# Varying a minibinder against aminopyrimidine aminohydrolase

The surface of aminopyrimidine aminohydrolase covered by this binder has two parts: a helical stretch bearing arginines and polar side chains, and a neighbouring helix that runs into a loop displaying a proline and a phenylalanine. The 65-residue minibinder laid its first helix along the former, while its second and third helices met the loop.

Target sequence: MSAFAAISGQGKNLPSSLKGSGMTSSFETLKSRNSREWQAYRNHEFVCRLGAGTLSEEAFRHYLKQDYLFLVEFARAWGLAVYKSRDLDEIRQGLESLKAIVEVEIGLHVGYCAEWGIPEKALADVPPSSATLAYTDYVLETGLHGDLTDLHVALAPCIIGYGEIALWLQAQPFLKMDGNPYAAWIEMYASADYQALVRSEIEWLDRRLAGLDEPAISRLSRIFANATRLEADFWQMGLDLT

Starting design: QELFDEYLRVFKEVNDAILDAKEKGTEDYGGYTKAEVEALLAKAVRLSGRPDLANDVDFLWRMAT

Predicted starting complex, target first:
């Protein structure tokens, strides 16, 4: 399970000693300014049914197929992060994330899909849903036309949100772990390794956002809102089988 | 099933109310009082099959955040 520790490219790098200053922008600033979008994403019906064990297996298989397509574009996003890096240290961080996705995470996802009756050969032929295209296109266009911070903000709902969702589900009264076909998903994203990746990404963002003026934060807030909305649309695509 | 569908409806209603108060910076929960929000959260907890938690006010607010 250490593959997740390498995914973000942030690893065990620098702990941030920045404590929550009420006047300093942070990742939490992005969430608080976009609470409605974040709630729609985190508390989505797909998520709640996954935690309760009531999500249809057809919806989950559809999500898994589309998530495979997203992972391929996620690798491209980290390639773009390498390109947008300002120095060798940032390049190495991006390279580490890209390598972890291509050499480890995609293989793990393929294996998980196989457990759900989706053979690897079928994944090559999955047609992308419009929600998948909208999401992956947005991330890549944001990174292409913006800087490394813009790209990380566009990726943040995916990286950080999955970790928060898993912990949030573990606190819910409807949580069913025993006999829940989706329990492995929850365990994966609540795992210590994944949570360390989430903390690392939050710390990275906190450092980048801390010195930004209001116009910059407003721009990043819009990117965060858009990416968060697209995540919720991705959940909905799974429910609707579109 | 049908009980979980009702849970989702109640939980959405109460979460929208909490979000409205957060956006306003007040305890005006979309026209609900704080006690009414707690009653809705307790209702959601009972619908989830955990009536043992329905009177634990700290839990109610924790599940909503």
């Amino acid at each position: 399970m250490s593959a997740f520790a390498a995914i973000s490219g942030q690893g065990k790098n620098l702990p941030s000693s920045l404590k929550g200053s009420g006047m300093t922008s942070s990742f939490e600033t992005l969430k608080s300014r976009n609470s409605r979008e974040w709630q729609a994403y985190r508390n989505h019906e797909f998520v709640c049914r996954l935690g309760a064990g009531t999500l249809s297996e057809e919806a989950f298989r559809h999500y898994l197929k589309q998530d495979y397509l997203f992972l391929v574009e996620f690798a491209r996003a980290w390639g773009l992060a390498v390109y947008k890096s300002r120095d060798l240290d940032e390049i190495r961080q991006g390279l580490e994330s890209l390598k972890a996705i291509v050499e480890v995470e995609i293989g793990l996802h393929v294996g998980y899909c196989a457990e759900w009756g989706i053979p690897e050969k079928a994944l090559a032929d999955v047609p992308p849903s419009s929600a998948t295209l909208a999401y992956t296109d947005y991330v890549l266009e944001t990174g292409l036309h913006g800087d490394l911070t813009d790209l990380h903000v566009a990726l943040a709902p995916c990286i950080i949100g999955y970790g928060e969702i898993a912990l949030w589900l573990q606190a819910q009264p409807f949580l069913k772990m025993d006999g829940n076909p989706y329990a492995a998903w929850i365990e994966m994203y609540a795992s210590a390794d994944y949570q360390a990746l989430v903390r690392s990404e939050i710390e990275w963002l906190d450092r980048r956002l801390a010195g930004l003026d209001e116009p910059a934060i407003s721009r990043l807030s819009r990117i965060f809102a858009n990416a968060t909305r697209l995540e919720a649309d991705f959940w909905q695509m799974g429910l609707d089988l579109t | 099933q049908e009980l979980f569908d009702e849970y989702l409806r109640v939980f959405k209603e109460v979460n929208d109310a909490i979000l409205d108060a957060k956006e306003k910076g007040t305890e005006d929960y979309g026209g609900y009082t704080k006690a009414e929000v707690e009653a809705l959260l307790a209702k959601a907890v009972r619908l989830s099959g955990r009536p043992d938690l329905a009177n634990d006010v700290d839990f109610l607010w924790r599940m909503a955040t």

All structures and binding outcomes here were computed rather than measured. Each step made a change to the working design, the best variant up to that point, and was judged against it.

## Step 1: Asn15 to Leu

Asn15, in the binder's first helix, grazed the target's Gln39 and Asn43. With leucine, predicted binding was far weaker. The variant could not be placed reliably on the target, perhaps because a hydrocarbon side chain suited those polar amides poorly.

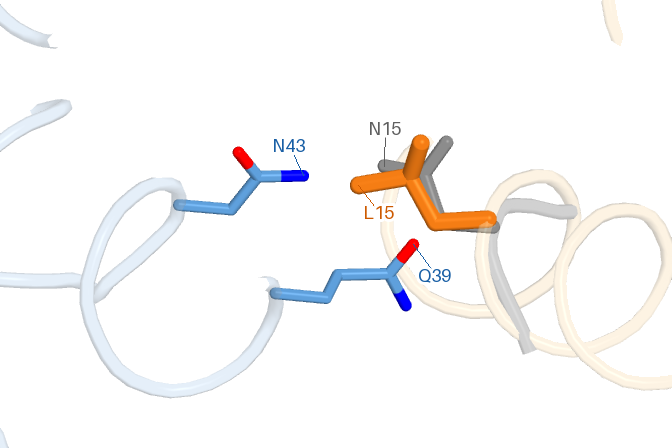
Asn15 to Leu, overlaid on the earlier pose, with the old side chain in gray, the new in orange, and target Gln39 and Asn43 in blue. Only one of the repeated predictions is pictured each time, with dashes for its possible hydrogen bonds; some don't hold up in repeat predictions, and the text doesn't count them.

## Step 2: Glu23 to Trp

Farther along that helix, Glu23 lay against the target's Arg36 and formed a salt bridge with it. Tryptophan scored far below the working design and left the binding pose uncertain. Losing the negative charge while adding a bulky ring may have been too much for this site.

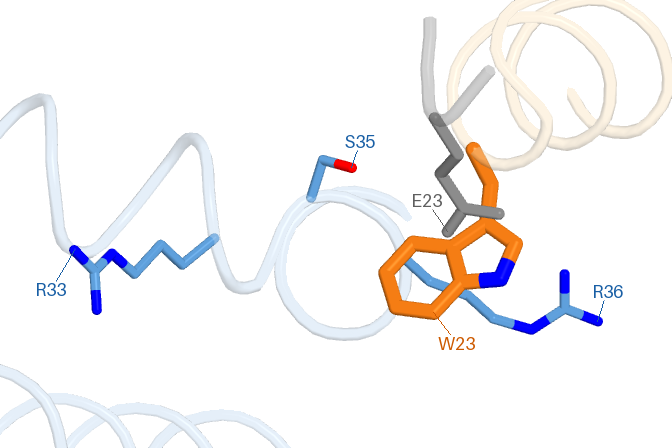
Glu23 to Trp, with target Arg33, Ser35 and Arg36.

## Step 3: Tyr7 to Ile

Tyr7, also in the first helix, rested against Phe174 in the target's loop. Isoleucine was predicted to weaken binding greatly. No dependable complex emerged, but a short, branched side chain probably could not replace the reach and flat face of an aromatic ring.

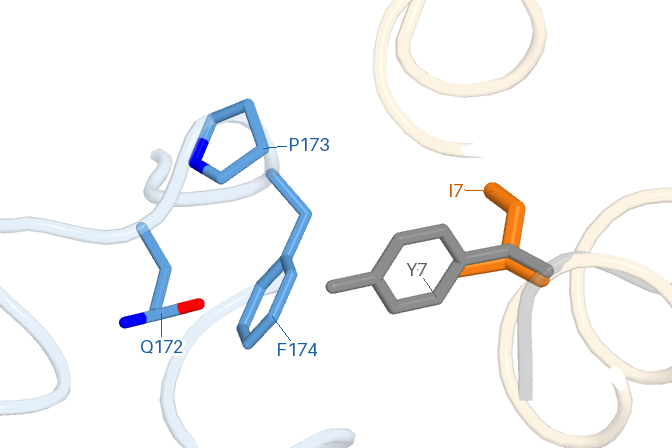
Tyr7 to Ile, overlaid on the earlier pose, with target Gln172, Pro173 and Phe174.

## Step 4: Glu23 to Asp

This change shortened the binder's Glu23, which both leaned on and paired with target Arg36, by one carbon. The variant was a poorer predicted binder. Aspartate kept the salt bridge but lost the packing, suggesting that length mattered as well as charge.

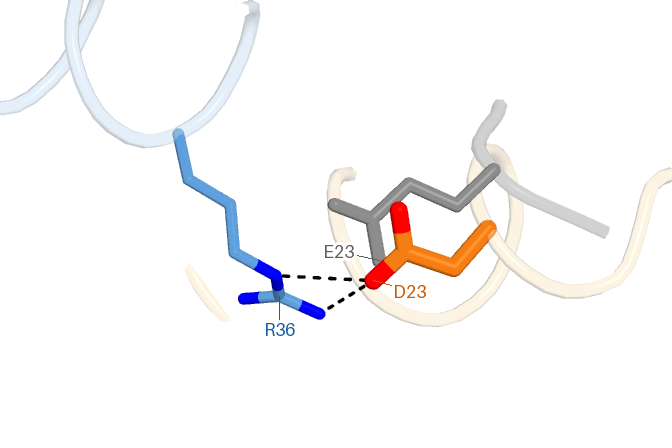
Glu23 to Asp, beside target Arg36.

## Step 5: Arg50 to Phe

Arg50, in a binder loop, lay against the target's Pro173. Phenylalanine was far inferior by the score, and its pose was unresolved. Aromatic rings often stack well on proline, but this loop may have needed arginine's flexibility or polarity.

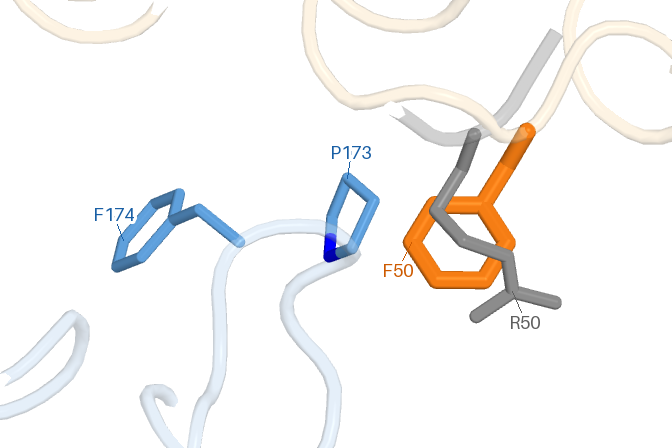
Arg50 to Phe, with target Pro173 and Phe174.

## Step 6: Met63 to Arg

In the binder's third helix, Met63 touched target Pro173 and made a backbone hydrogen bond to Gln172. Predicted binding was much weaker with arginine. There was no trustworthy pose to inspect, though a charged group was plausibly a poor cover for the nonpolar proline ring.

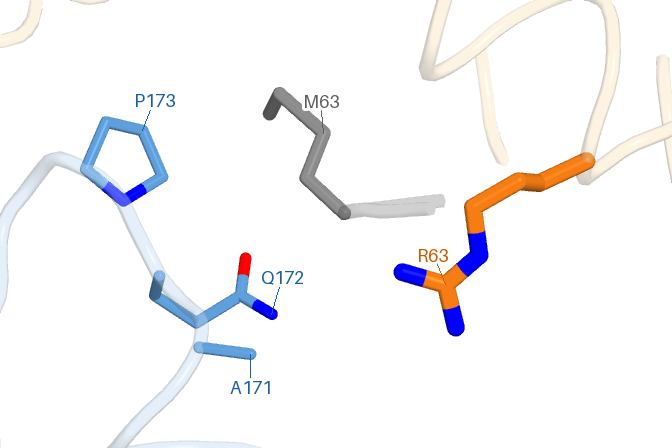
Met63 to Arg, overlaid on the earlier pose, with target Ala171, Gln172 and Pro173.

## Step 7: Ser48 to Ala

Ser48, in the binder's second helix, nestled against the target's Pro173 and Phe174. Alanine was predicted to strengthen binding and entered the working design. It touched the same residues, so the gain may have come from removing a hydroxyl from a nonpolar contact, or from alanine's preference for helices.

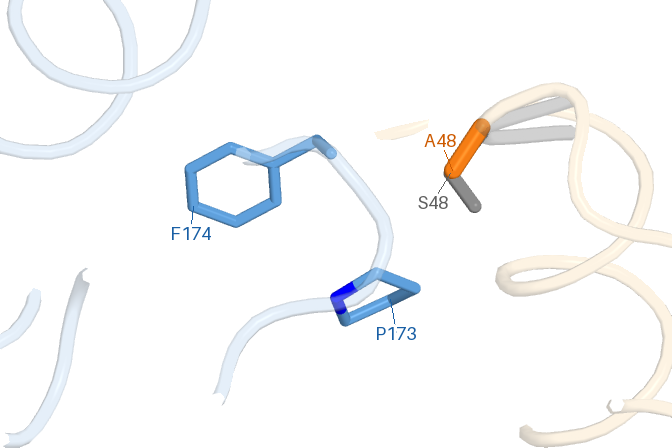
Ser48 to Ala, with target Pro173 and Phe174.

## Step 8: Asp5 to Val

Near the start of the binder's first helix, Asp5 formed a salt bridge with target Arg49. Valine scored below the working design. It only brushed the arginine, and the binder's Leu19 lost its packing against target Gln39. The missing charge pair was the likeliest cause.

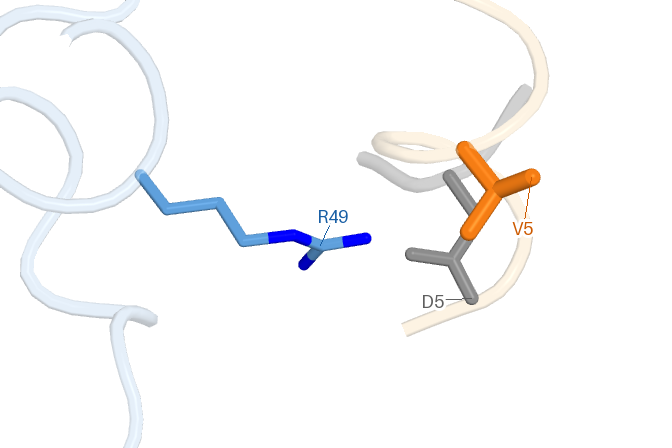
Asp5 to Val, beside target Arg49.

## Step 9: Glu23 to Lys

This change reversed the charge of the binder's Glu23, still paired with target Arg36. Predicted binding was weaker. Lysine lost the salt bridge and made only glancing contact with target Ser35, consistent with a preference for an acid beside the arginine.

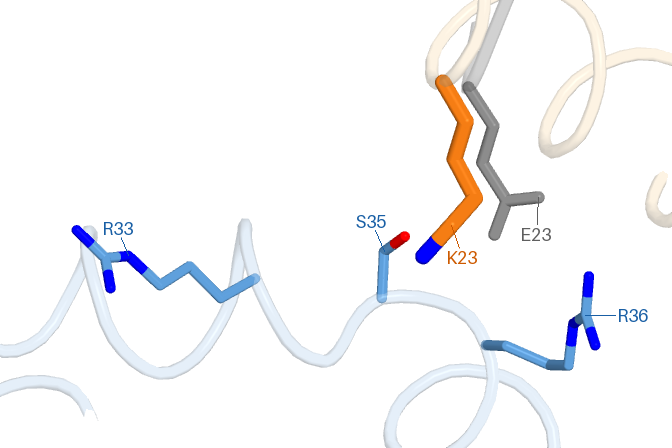
Glu23 to Lys, with target Arg33, Ser35 and Arg36.

## Step 10: Val45 to Ile

Val45, in the binder's second helix, sat against target Pro173. Isoleucine made a much poorer predicted binder. Despite its extra carbon, it hardly contacted the proline, which suggests that the added bulk disturbed a close fit.

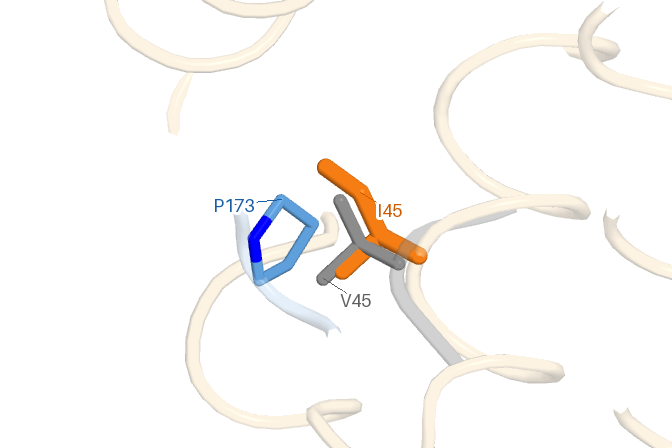
Val45 to Ile, beside target Pro173.

## Step 11: Ala48 to Thr

The binder's Ala48 presented its methyl group to target Pro173 and Phe174. Threonine scored far below it, with no reliable placement of the binder. It restored a hydroxyl and branched close to the backbone, either of which could have upset this snug helical site.

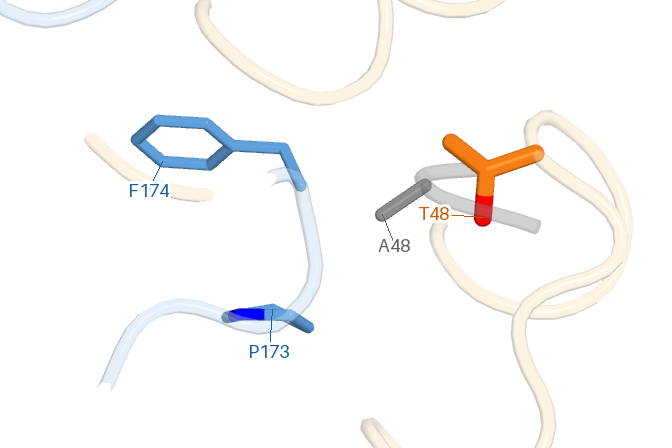
Ala48 to Thr, overlaid on the earlier pose, with target Pro173 and Phe174.

## Step 12: Asn15 to Thr

The binder's Asn15 still made only light contact with target Gln39 and Asn43. Threonine was superior by the score and was carried forward. Its contacts were similarly faint and did not explain the gain. Given leucine's result, a compact polar side chain may have suited the position.

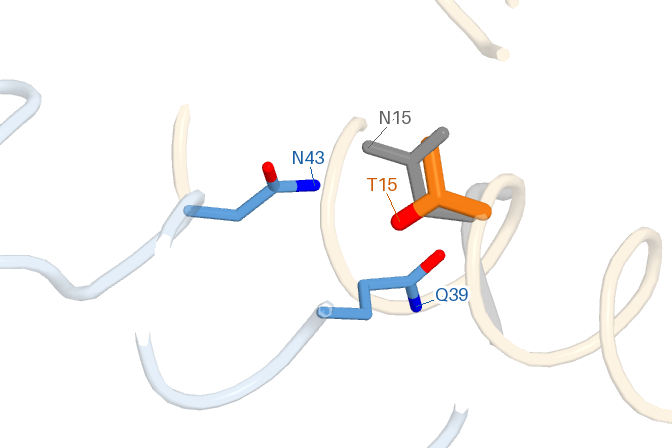
Asn15 to Thr, with target Gln39 and Asn43.

## Step 13: Met63 to Phe

In the working design, Met63 rested on target Pro173. Predicted binding was stronger with phenylalanine, and the change was kept. Phe63 lay against both Gln172 and Pro173, with a backbone hydrogen bond to Gln172, while the binder's Phe11 gained contact with target Asn43. A broad, uncharged ring probably covered the loop better than methionine or arginine could.

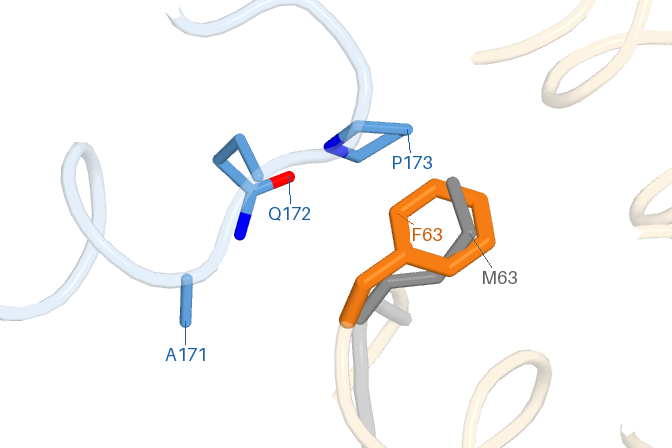
Met63 to Phe, with target Ala171, Gln172 and Pro173.

## Step 14: Ala48 to Met

A long, flexible side chain replaced the binder's Ala48 against target Pro173 and Phe174. The change was predicted to weaken binding. Methionine kept both contacts, but the binder's Arg50 lost its packing on Pro173 as Tyr7 gained it. The neighbours may have shifted to make room, with methionine's flexibility making it less costly than threonine.

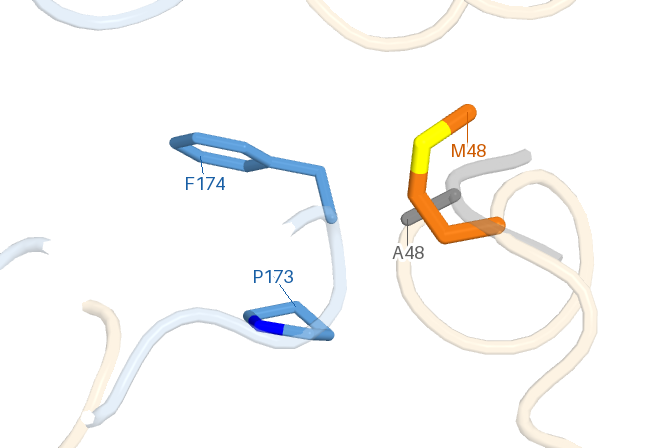
Ala48 to Met, with target Pro173 and Phe174.

## Step 15: Phe11 to Val

Phe11, in the binder's first helix, contacted the target's Asn43 and Trp168. Valine left predicted binding about the same, and phenylalanine stayed. Val11 had no consistent target contact, while the binder's Tyr7 picked up Pro173. Either that compensated, or the ring had contributed little.

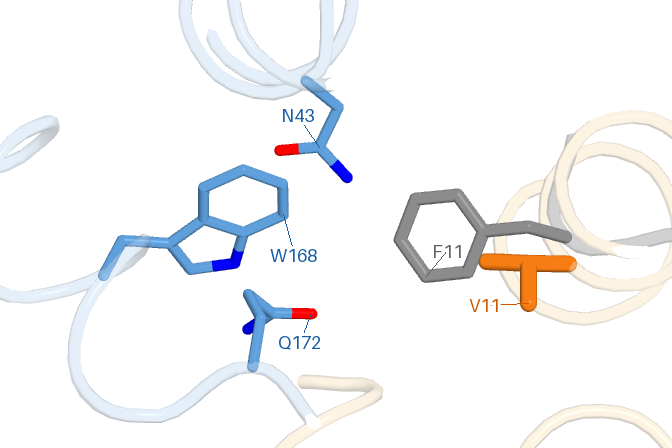
Phe11 to Val, with target Asn43, Trp168 and Gln172.

## Step 16: Phe4 to Val

The binder's Phe4 spanned both parts of the target surface, touching Cys48, Arg49 and Ala52 in the helical stretch and Phe174 in the loop. Valine was far inferior by the score. It lost those contacts and met target Thr54 instead, apparently too short to fill the ring's space.

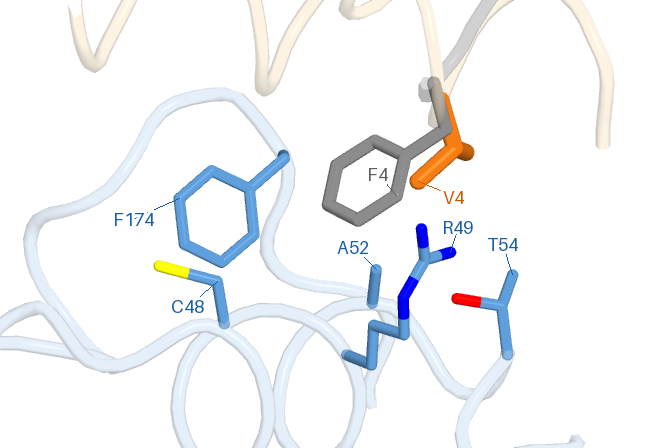
Phe4 to Val, with target Cys48, Arg49, Ala52, Thr54 and Phe174.

## Step 17: Asp20 to Tyr

Asp20, a helical turn from the binder's Glu23, also formed a salt bridge with target Arg36. Tyrosine scored about level with the working design and was not adopted. It made no lasting target contact, so the bridge seemed dispensable, perhaps because Glu23 could satisfy the arginine.

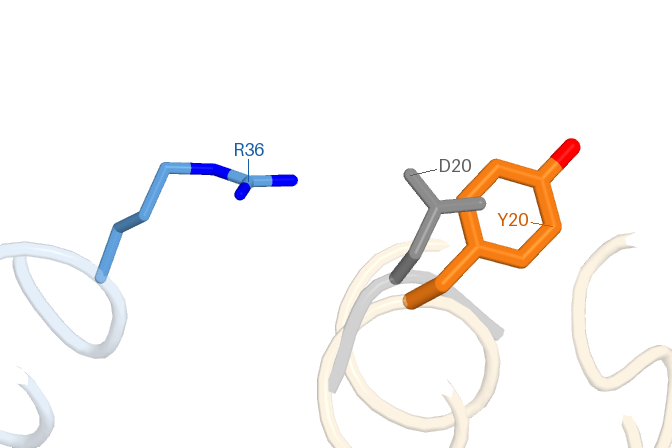
Asp20 to Tyr, with target Arg36.

## The final design: Ser48 to Ala, Asn15 to Thr and Met63 to Phe

The top-ranked variant carried these three changes. It scored far above the starting design, and its interface was predicted with confidence.

Final sequence: QELFDEYLRVFKEVTDAILDAKEKGTEDYGGYTKAEVEALLAKAVRLAGRPDLANDVDFLWRFAT

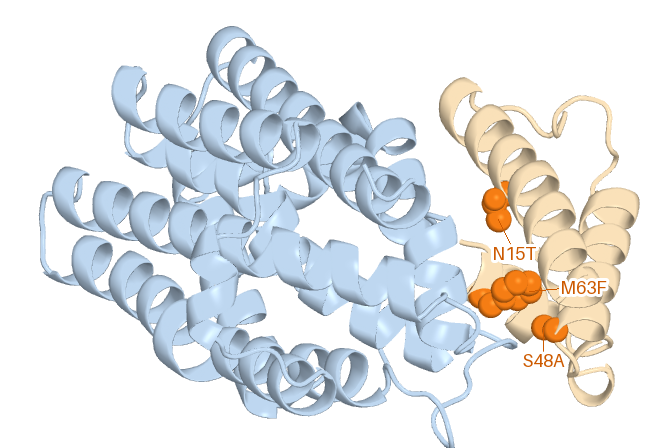
The final complex, with the target in pale blue, the binder in pale orange, and the changed side chains Thr15, Ala48 and Phe63 as orange spheres.

## What this target wants from a binder

The predictions favored close, largely nonpolar packing around the target's Pro173 and Phe174. On the binder, that meant aromatic rings at positions 4, 7 and 63, valine at 45 and a small alanine at 48, with arginine preferred to phenylalanine at 50. The binder's Phe59 also covered the proline, and Leu8 and Leu19 lined the helical stretch, but these were never varied.

Along that stretch, the predictions favored acids facing arginines: binder Asp5 for target Arg49, and the longer Glu23 for target Arg36. Threonine was the best residue tried at binder position 15, near target Gln39. The binder's Phe11 and Asp20 each tolerated a replacement, so a visible contact did not always signal an important one.

The binder changes to avoid, by these predictions, were trading the rings at 4 or 7 for smaller branched side chains, enlarging 45 or 48, removing the acids at 5 or 23, shortening Glu23, and placing leucine at 15 or arginine at 63.